# Pairing with an acidic strand edge on a bacterial dehydratase

An exposed β-strand offers backbone hydrogen bonds to a partner, but that partner must also accommodate the side chains around it. On the target here, a putative bacterial pterin-4-alpha-carbinolamine dehydratase, these included both water-loving carboxylates and nonpolar groups. An 86-residue minibinder had to meet both with one face.

Target sequence: MEKLSVTEIETKLKTLDSWEYIDGAIETSLEFGNFKEAFATMTRIAFECELQGHHPDWSNVYKSLNIRLNTHDAGGVTEKDFKLAKAIENIVFGE

Starting binder sequence: GPSLDPVLPRDVRRLEDGLEAVYRFRVRRPDGSSIAMRMRVRGELNGDGIDFNATRIRRNSTPAEERLVERVFQAAKAFIRRELLQ

This is the structural model for those sequences.
Amino acid sequence: MEKLSVTEIETKLKTLDSWEYIDGAIETSLEFGNFKEAFATMTRIAFECELQGHHPDWSNVYKSLNIRLNTHDAGGVTEKDFKLAKAIENIVFGE
Amino acid sequence: GPSLDPVLPRDVRRLEDGLEAVYRFRVRRPDGSSIAMRMRVRGELNGDGIDFNATRIRRNSTPAEERLVERVFQAAKAFIRRELLQ
């Protein structure tokens, strides 16, 4: 699996609304209306992570959720990260 | 100061007891840069009122920029209230 160049990452980020490239990962920060919504959304994301076999470095404080994606074995951001990022966006904002 | 591009609901869905709308917008800065924002606002009927809940992207933003984001939230609540009480 091959890590993407910075140019490739920036191009792919244009297809997403909520993600930025920071310190070797793509990252998003989300704020939910309450903790119940944050936790429920994390649960939906976790099921998708298991389906894809790819998992974030993430943290939750109350109704805030920070999510970082990279591919450790590749030493950077790969297509797996973007596939999961797209699914996360759909879970949070779409249907 | 910062400014908003025109904002319209993008994805409006009826819920069993409510309505939800997703807003995509940019907060423009005087230096020409901008912050992309996405906010899902849900209003659900609760007795004789409406409970509002929003999920949004958190950005590193100034108080002036946050006031513009808050204006979008207030506009979304007004839209949803109007649609549900119509």

All structures were predicted, and each outcome came from comparing modelled interfaces, with nothing measured.

In the starting model, the binder's fourth strand and the following loop ran along the target, with binder residues 54, 56 and 58 making backbone hydrogen bonds to target Gly33, Glu31 and Ser29. Binder arginines reached toward the surrounding acids, and the binder's sheet also met target Phe32, Val92 and Phe93. Every swap was made in the binder, on the running best.

## The strand edge and the Phe93 patch

The swap p.Arg58Val was a predicted gain for binding. In the binder's loop, arginine had formed a salt bridge with target Glu31 and a hydrogen bond with target Ser64. Valine gave up both, and binder Arg56 also lost its bridge to Glu31, but the backbone bond and the packing against target Ser29, Leu30 and Glu31 remained. A β-branched residue may have favored the extended backbone needed for pairing. This design became the running best.

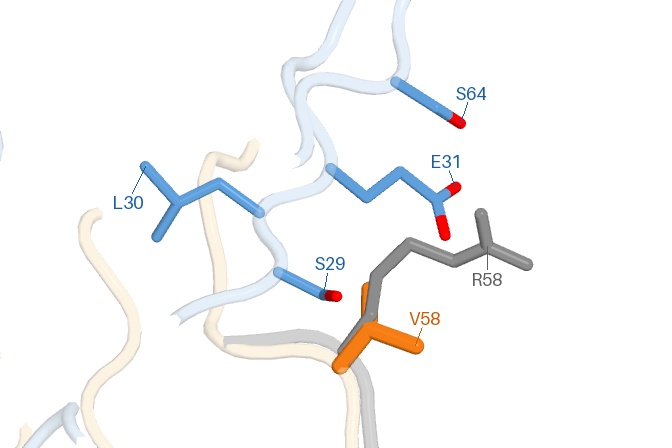
The p.Arg58Val swap near target Ser29, Leu30, Glu31 and Ser64, with the old side chain gray, the new one orange and target residues blue. Only one of the repeated predictions is pictured each time, with dashes for its possible hydrogen bonds; the text goes by what most predictions agree on, which may be fewer bonds.

The p.Arg38Leu variant's predicted affinity for the target increased. On the binder's third strand, arginine had bridged target Asp17 and Glu89 while resting against Phe93. Leucine kept only the contact with Phe93, suggesting that a nonpolar neighbor for this ring was worth more than the ion pairs. The swap was carried forward.

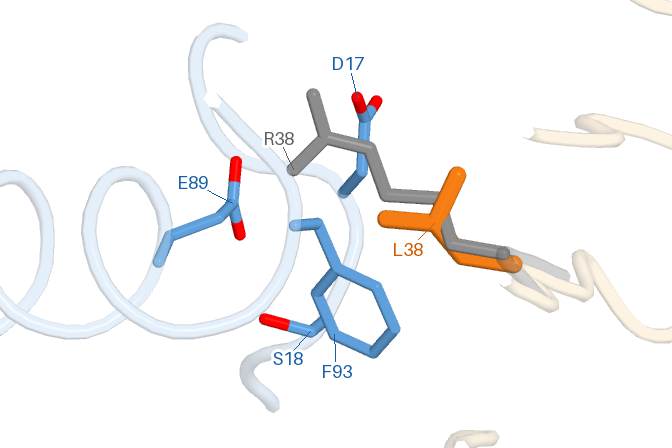
The p.Arg38Leu swap beside target Asp17, Glu89 and Phe93.

For binding to the target, p.Arg40Lys with p.Ile57Val was predicted to be beneficial. Binder Lys40 kept arginine's hydrogen bond to the backbone of target Val92, dropped a salt bridge to Glu37 and settled against Phe93. Binder Val57 still touched target Ser18 but withdrew from Phe93, while binder Leu38 gained contact with target Glu89. Neither swap could be credited alone, and both entered the running best.

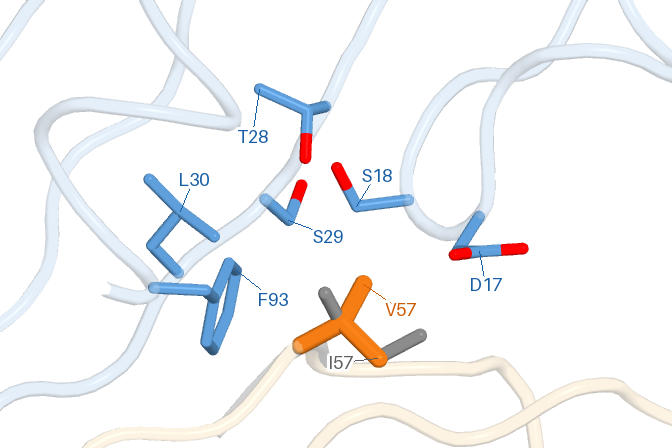
The p.Ile57Val swap among target Ser18, Ser29, Leu30 and Phe93.

## Around Asp17 and Glu20

Introduced into the running best, p.Arg59His produced a predicted loss in binding. The binder's loop arginine had donated a hydrogen bond to the backbone of target Asp17 and formed a salt bridge with Glu20. Histidine, shorter and mostly uncharged, only grazed Glu20.

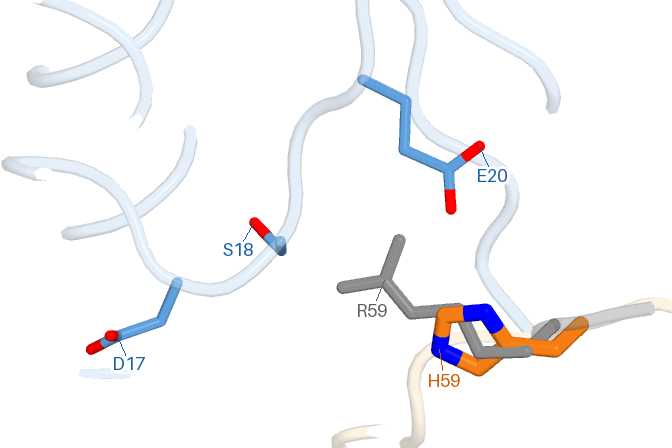
The p.Arg59His swap beside target Asp17, Ser18 and Glu20.

In the model, p.Arg59Asn seemed to hurt binding severely. Asparagine also replaced both of arginine's interactions with a glancing touch on target Glu20, probably for want of reach and charge. The contacts did not explain why it fared worse than histidine.

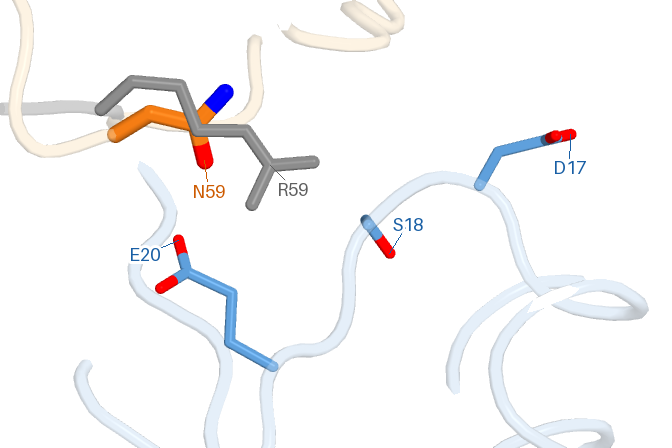
The p.Arg59Asn swap with target Asp17, Ser18 and Glu20.

For p.Arg59Thr, the predicted outcome was a loss of affinity. Threonine made no lasting contact with the target, and binder Leu38 slipped away from target Glu89. Polarity alone apparently could not replace a long cation spanning target Asp17 and Glu20, so the running best kept Arg59.

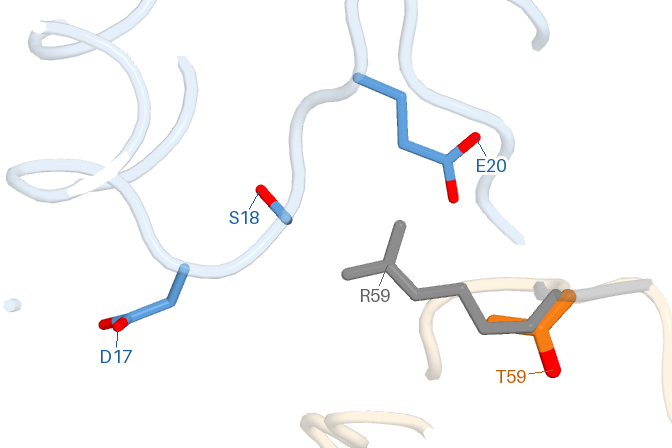
The p.Arg59Thr swap with target Asp17, Ser18 and Glu20.

The swap p.Arg10His was binding-neutral in the prediction. Neither residue at this position on the binder's first strand held a steady contact with the target in this comparison, which fitted the outcome. The swap was not retained.

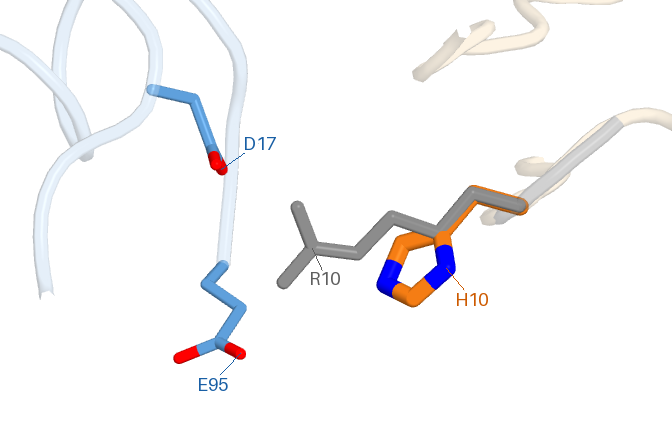
The p.Arg10His swap with target Asp17 and Glu95.

## The binder's third strand and its neighbors

With p.Leu38Lys and p.Lys40Glu together, computed affinity for the target decreased sharply. Binder Lys38 still lay against target Phe93 and gained a salt bridge to Asp17, although binder Arg24 stopped packing against that aspartate. Binder Glu40 lost the hydrogen bond to target Val92 and only brushed Val92 and Phe93. A carboxylate cannot donate to a backbone carbonyl and probably suited this acidic surface poorly, but the design did not separate the two swaps.

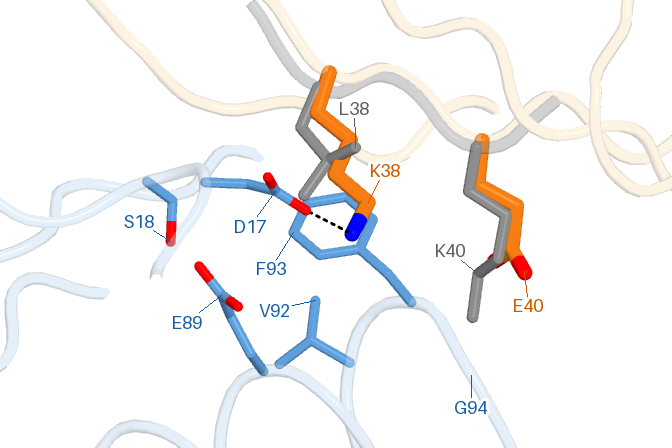
The p.Leu38Lys and p.Lys40Glu swaps near target Asp17, Glu89, Val92 and Phe93.

For modelled binding, the reversion p.Leu38Arg was detrimental. Arginine recovered its salt bridges with target Asp17 and Glu89 and still touched Phe93, while binder Arg24 again lost its packing against Asp17. The added ion pairs may not have repaid the cost of stripping water from a charge beside a nonpolar patch. Leucine stayed.

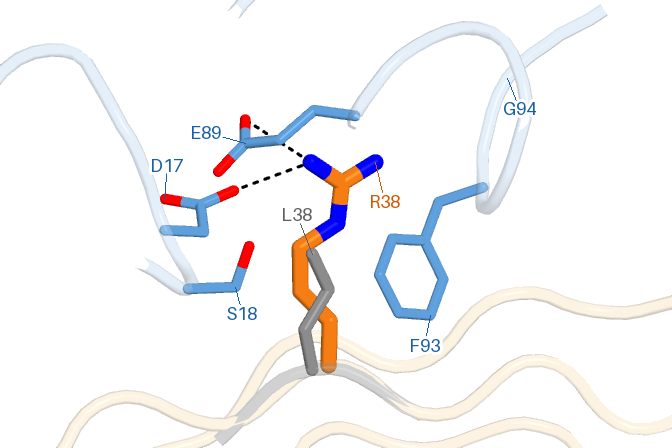
The p.Leu38Arg swap beside target Asp17, Glu89 and Phe93.

Introduced together, p.Arg42Tyr and p.Arg59Leu produced a large loss in predicted binding. They removed the binder's salt-bridge partners for target Glu37 and Glu20, along with the hydrogen bond to Asp17. This design could not be placed reliably on the target, so its new contacts were unknown. The loss agreed with earlier swaps of binder Arg59, leaving the share of position 42 unresolved.

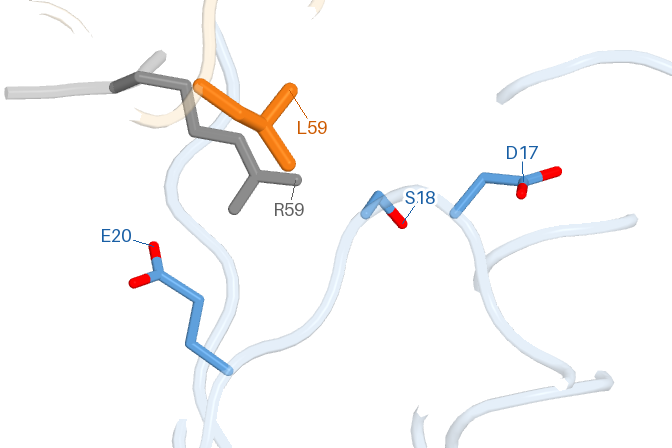
The p.Arg59Leu swap, overlaid on the earlier design's pose, near target Asp17, Ser18 and Glu20.

## Across the binder's sheet

The pair p.Thr55Val and p.Val57Thr seemed binding-neutral in the model. On the binder's fourth strand, Val55 added target Val92 and Phe93 to the existing contact with Phe32, and Thr57 touched target Phe93 as well as Ser18. Binder Arg13 met target Glu95 and binder Arg56 bridged target Glu31, but binder Asn53 lost its packing on target Gly33 and binder Arg59 its bond to target Asp17. These changes may have cancelled, and the pair was not kept.

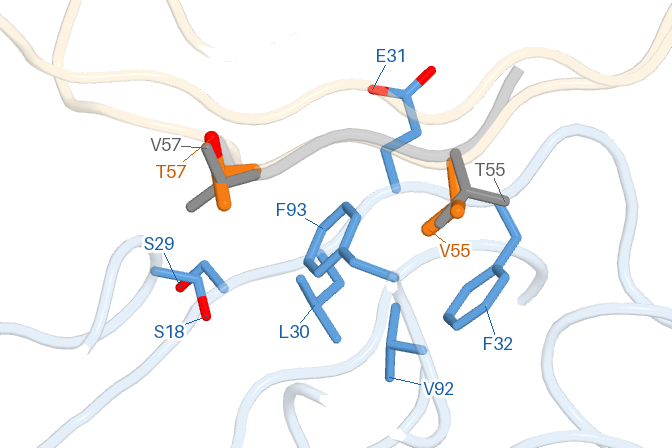
The p.Thr55Val and p.Val57Thr swaps among target Ser18, Phe32, Val92 and Phe93.

For p.Val57Asn with p.Arg59Thr, the predicted outcome was reduced affinity. Binder Asn57 preserved the contact with target Ser18, and binder Val22 picked up target Phe93, but binder Thr59 lost the bond to target Asp17 and scarcely reached Glu20. Because p.Arg59Thr had been unfavorable alone, it plausibly accounted for the decline.

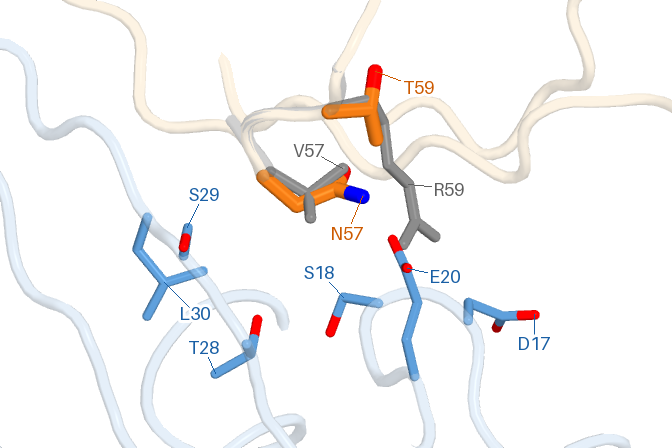
The p.Val57Asn and p.Arg59Thr swaps near target Asp17, Ser18, Glu20 and Ser29.

The combination of p.Arg24Lys and p.Phe73Lys was a computed gain for binding. On the binder's second strand, Lys24 packed against target Asp17 and formed a salt bridge with it, just as arginine had. Position 73, in the binder's helix, had no stable target contact before or after. Elsewhere, binder Thr55 gained target Phe93 and binder Leu38 lost target Glu89. These small shifts did not clearly explain the gain. Both swaps joined the running best.

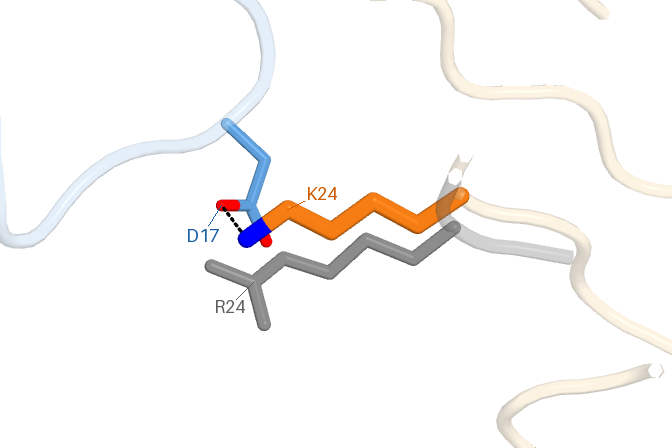
The p.Arg24Lys swap beside target Asp17.

## The two ends of the paired strand

The predicted affinity of the variant carrying p.Asn53Tyr and p.Ala54Asn decreased. Binder Asn53 had hydrogen-bonded to the backbone of target Gly33, whereas tyrosine merely skimmed target Asn34 and Glu37. Binder position 54 kept its own backbone bond to Gly33. The missing asparagine bond was the likelier cause, although neither swap was tested alone.

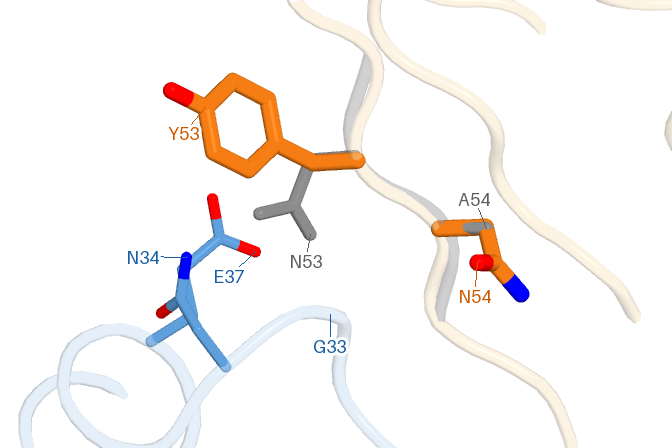
The p.Asn53Tyr and p.Ala54Asn swaps beside target Gly33, Asn34 and Glu37.

For binding, p.Leu38Arg with p.Val58Arg was predicted to be strongly detrimental. Binder Arg38 again bridged target Asp17 and Glu89. Binder Arg58 only matched valine's contacts, without recovering its original bridge to target Glu31, and binder Thr55 lost target Phe93. Each arginine had already compared poorly with its nonpolar replacement, so their penalties probably accumulated.

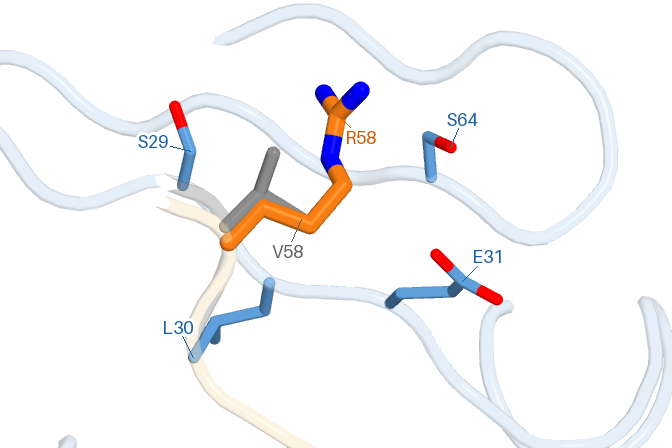
The p.Val58Arg swap near target Ser29, Leu30, Glu31 and Ser64.

Placed in the running best, p.Val58Tyr produced a large loss in modelled binding. Tyrosine kept the backbone bond and packing with target Ser29 but no longer lay against Leu30 or Glu31, and binder Thr55 parted from target Phe93. Together with the arginine results, this suggested that the strand edge suited a compact, branched side chain better than a long or bulky one.

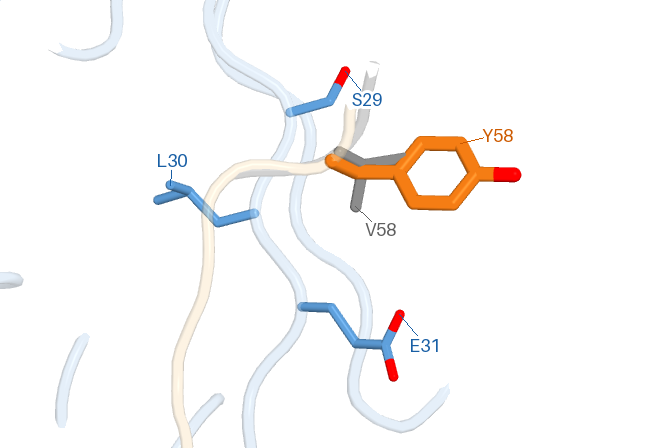
The p.Val58Tyr swap beside target Ser29, Leu30 and Glu31.

## The periphery and the surroundings of Phe93

By computation, p.Asp11Ser with p.Glu44Asp seemed to leave binding unchanged. These positions on the binder's first and third strands had no persistent target contact in either form. Binder Arg42 lost its salt bridge with target Glu37, hinting that this ion pair was dispensable. Neither swap was carried forward.

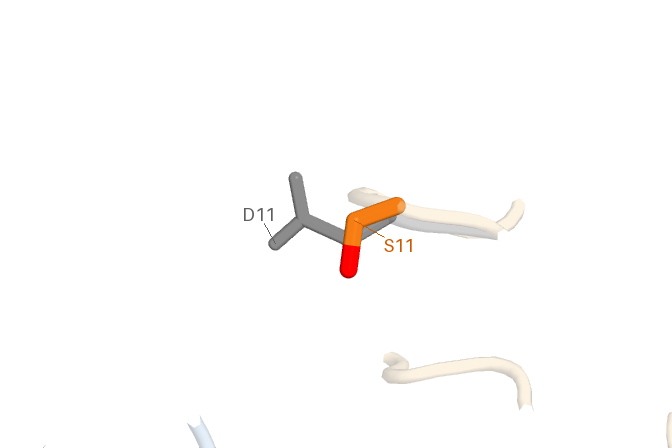
The p.Asp11Ser swap, with no target residue close enough to be drawn.

For p.Asn53Asp with p.Val57Ser, the prediction was a loss of affinity. Binder Asp53 traded the bond to target Gly33 for one to Asn34 and brought a negative charge close to target Glu37. Binder Val57 had rested against target Ser18 and Phe93 in the running best, but serine made only faint contacts. Binder Leu38 regained target Glu89, while binder Thr55 lost target Phe93 and binder Arg59 lost its bond to target Asp17. Repulsion, looser packing or both could have been responsible.

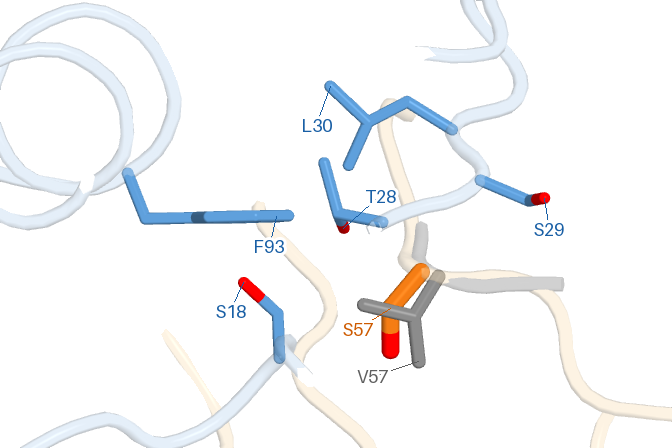
The p.Val57Ser swap among target Ser18, Ser29, Leu30 and Phe93.

The swap p.Lys40Val was a predicted loss for binding. Valine still touched target Phe93 but could not supply lysine's hydrogen bond to the backbone of Val92, and binder Thr55 lost contact with Phe93. Nonpolar contact alone appeared insufficient here, and lysine was retained.

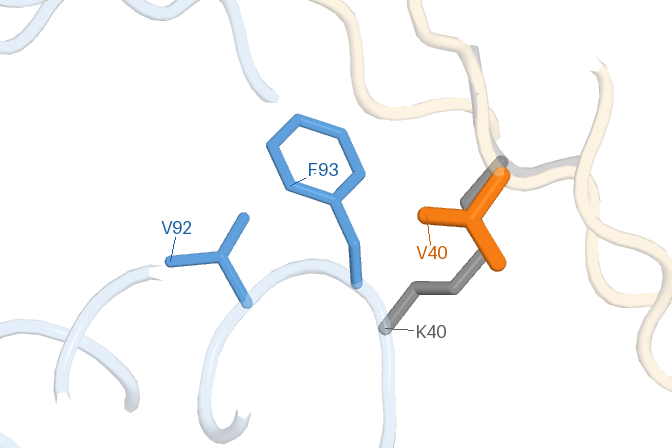
The p.Lys40Val swap beside target Val92 and Phe93.

## The interface as a whole

The best design overall carried p.Arg24Lys, p.Arg38Leu, p.Arg40Lys, p.Ile57Val, p.Arg58Val and p.Phe73Lys. Its predicted binding was far better than that of the starting binder, and its interface was modelled with confidence.

Final binder sequence: GPSLDPVLPRDVRRLEDGLEAVYKFRVRRPDGSSIAMLMKVRGELNGDGIDFNATRVVRNSTPAEERLVERVKQAAKAFIRRELLQ

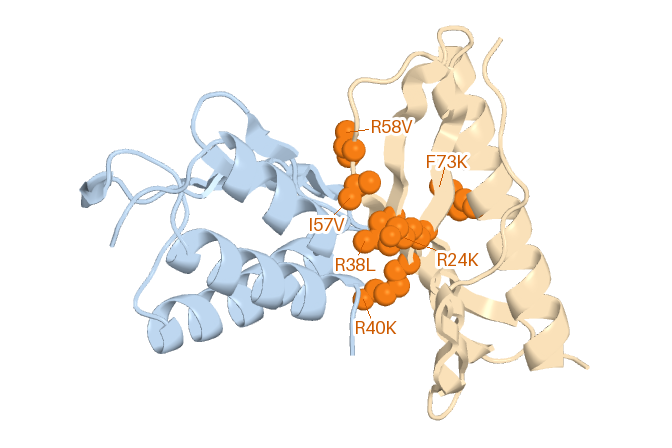
The whole final complex, with the target pale blue, the binder pale orange and side chains that differ from the start shown as orange spheres.

The predictions favored a binder whose backbone paired with target Gly33, Glu31 and Ser29 through positions 54, 56 and 58, supported by modest nonpolar side chains. Valine was preferred at binder position 58, along the strand edge, and leucine at 38, against target Phe93. Binder positions 55 and 57 tolerated an exchange of threonine and valine, both small and β-branched.

The favored polar residues often reached the target's backbone: binder Arg59 bonded to target Asp17 while bridging Glu20, binder Lys40 bonded to target Val92, and binder Asn53 to target Gly33, though position 53 was only varied alongside other swaps. Binder Lys24 supplied a countercharge for target Asp17.

The predictions argued against shorter, neutral residues at binder positions 59 and 40, arginine or tyrosine at 58, and arginine at 38. Less certainly, they disfavored acids at 40 and 53. Despite the site's acidity, they favored a close nonpolar fit at binder positions 38 and 58 over additional salt bridges.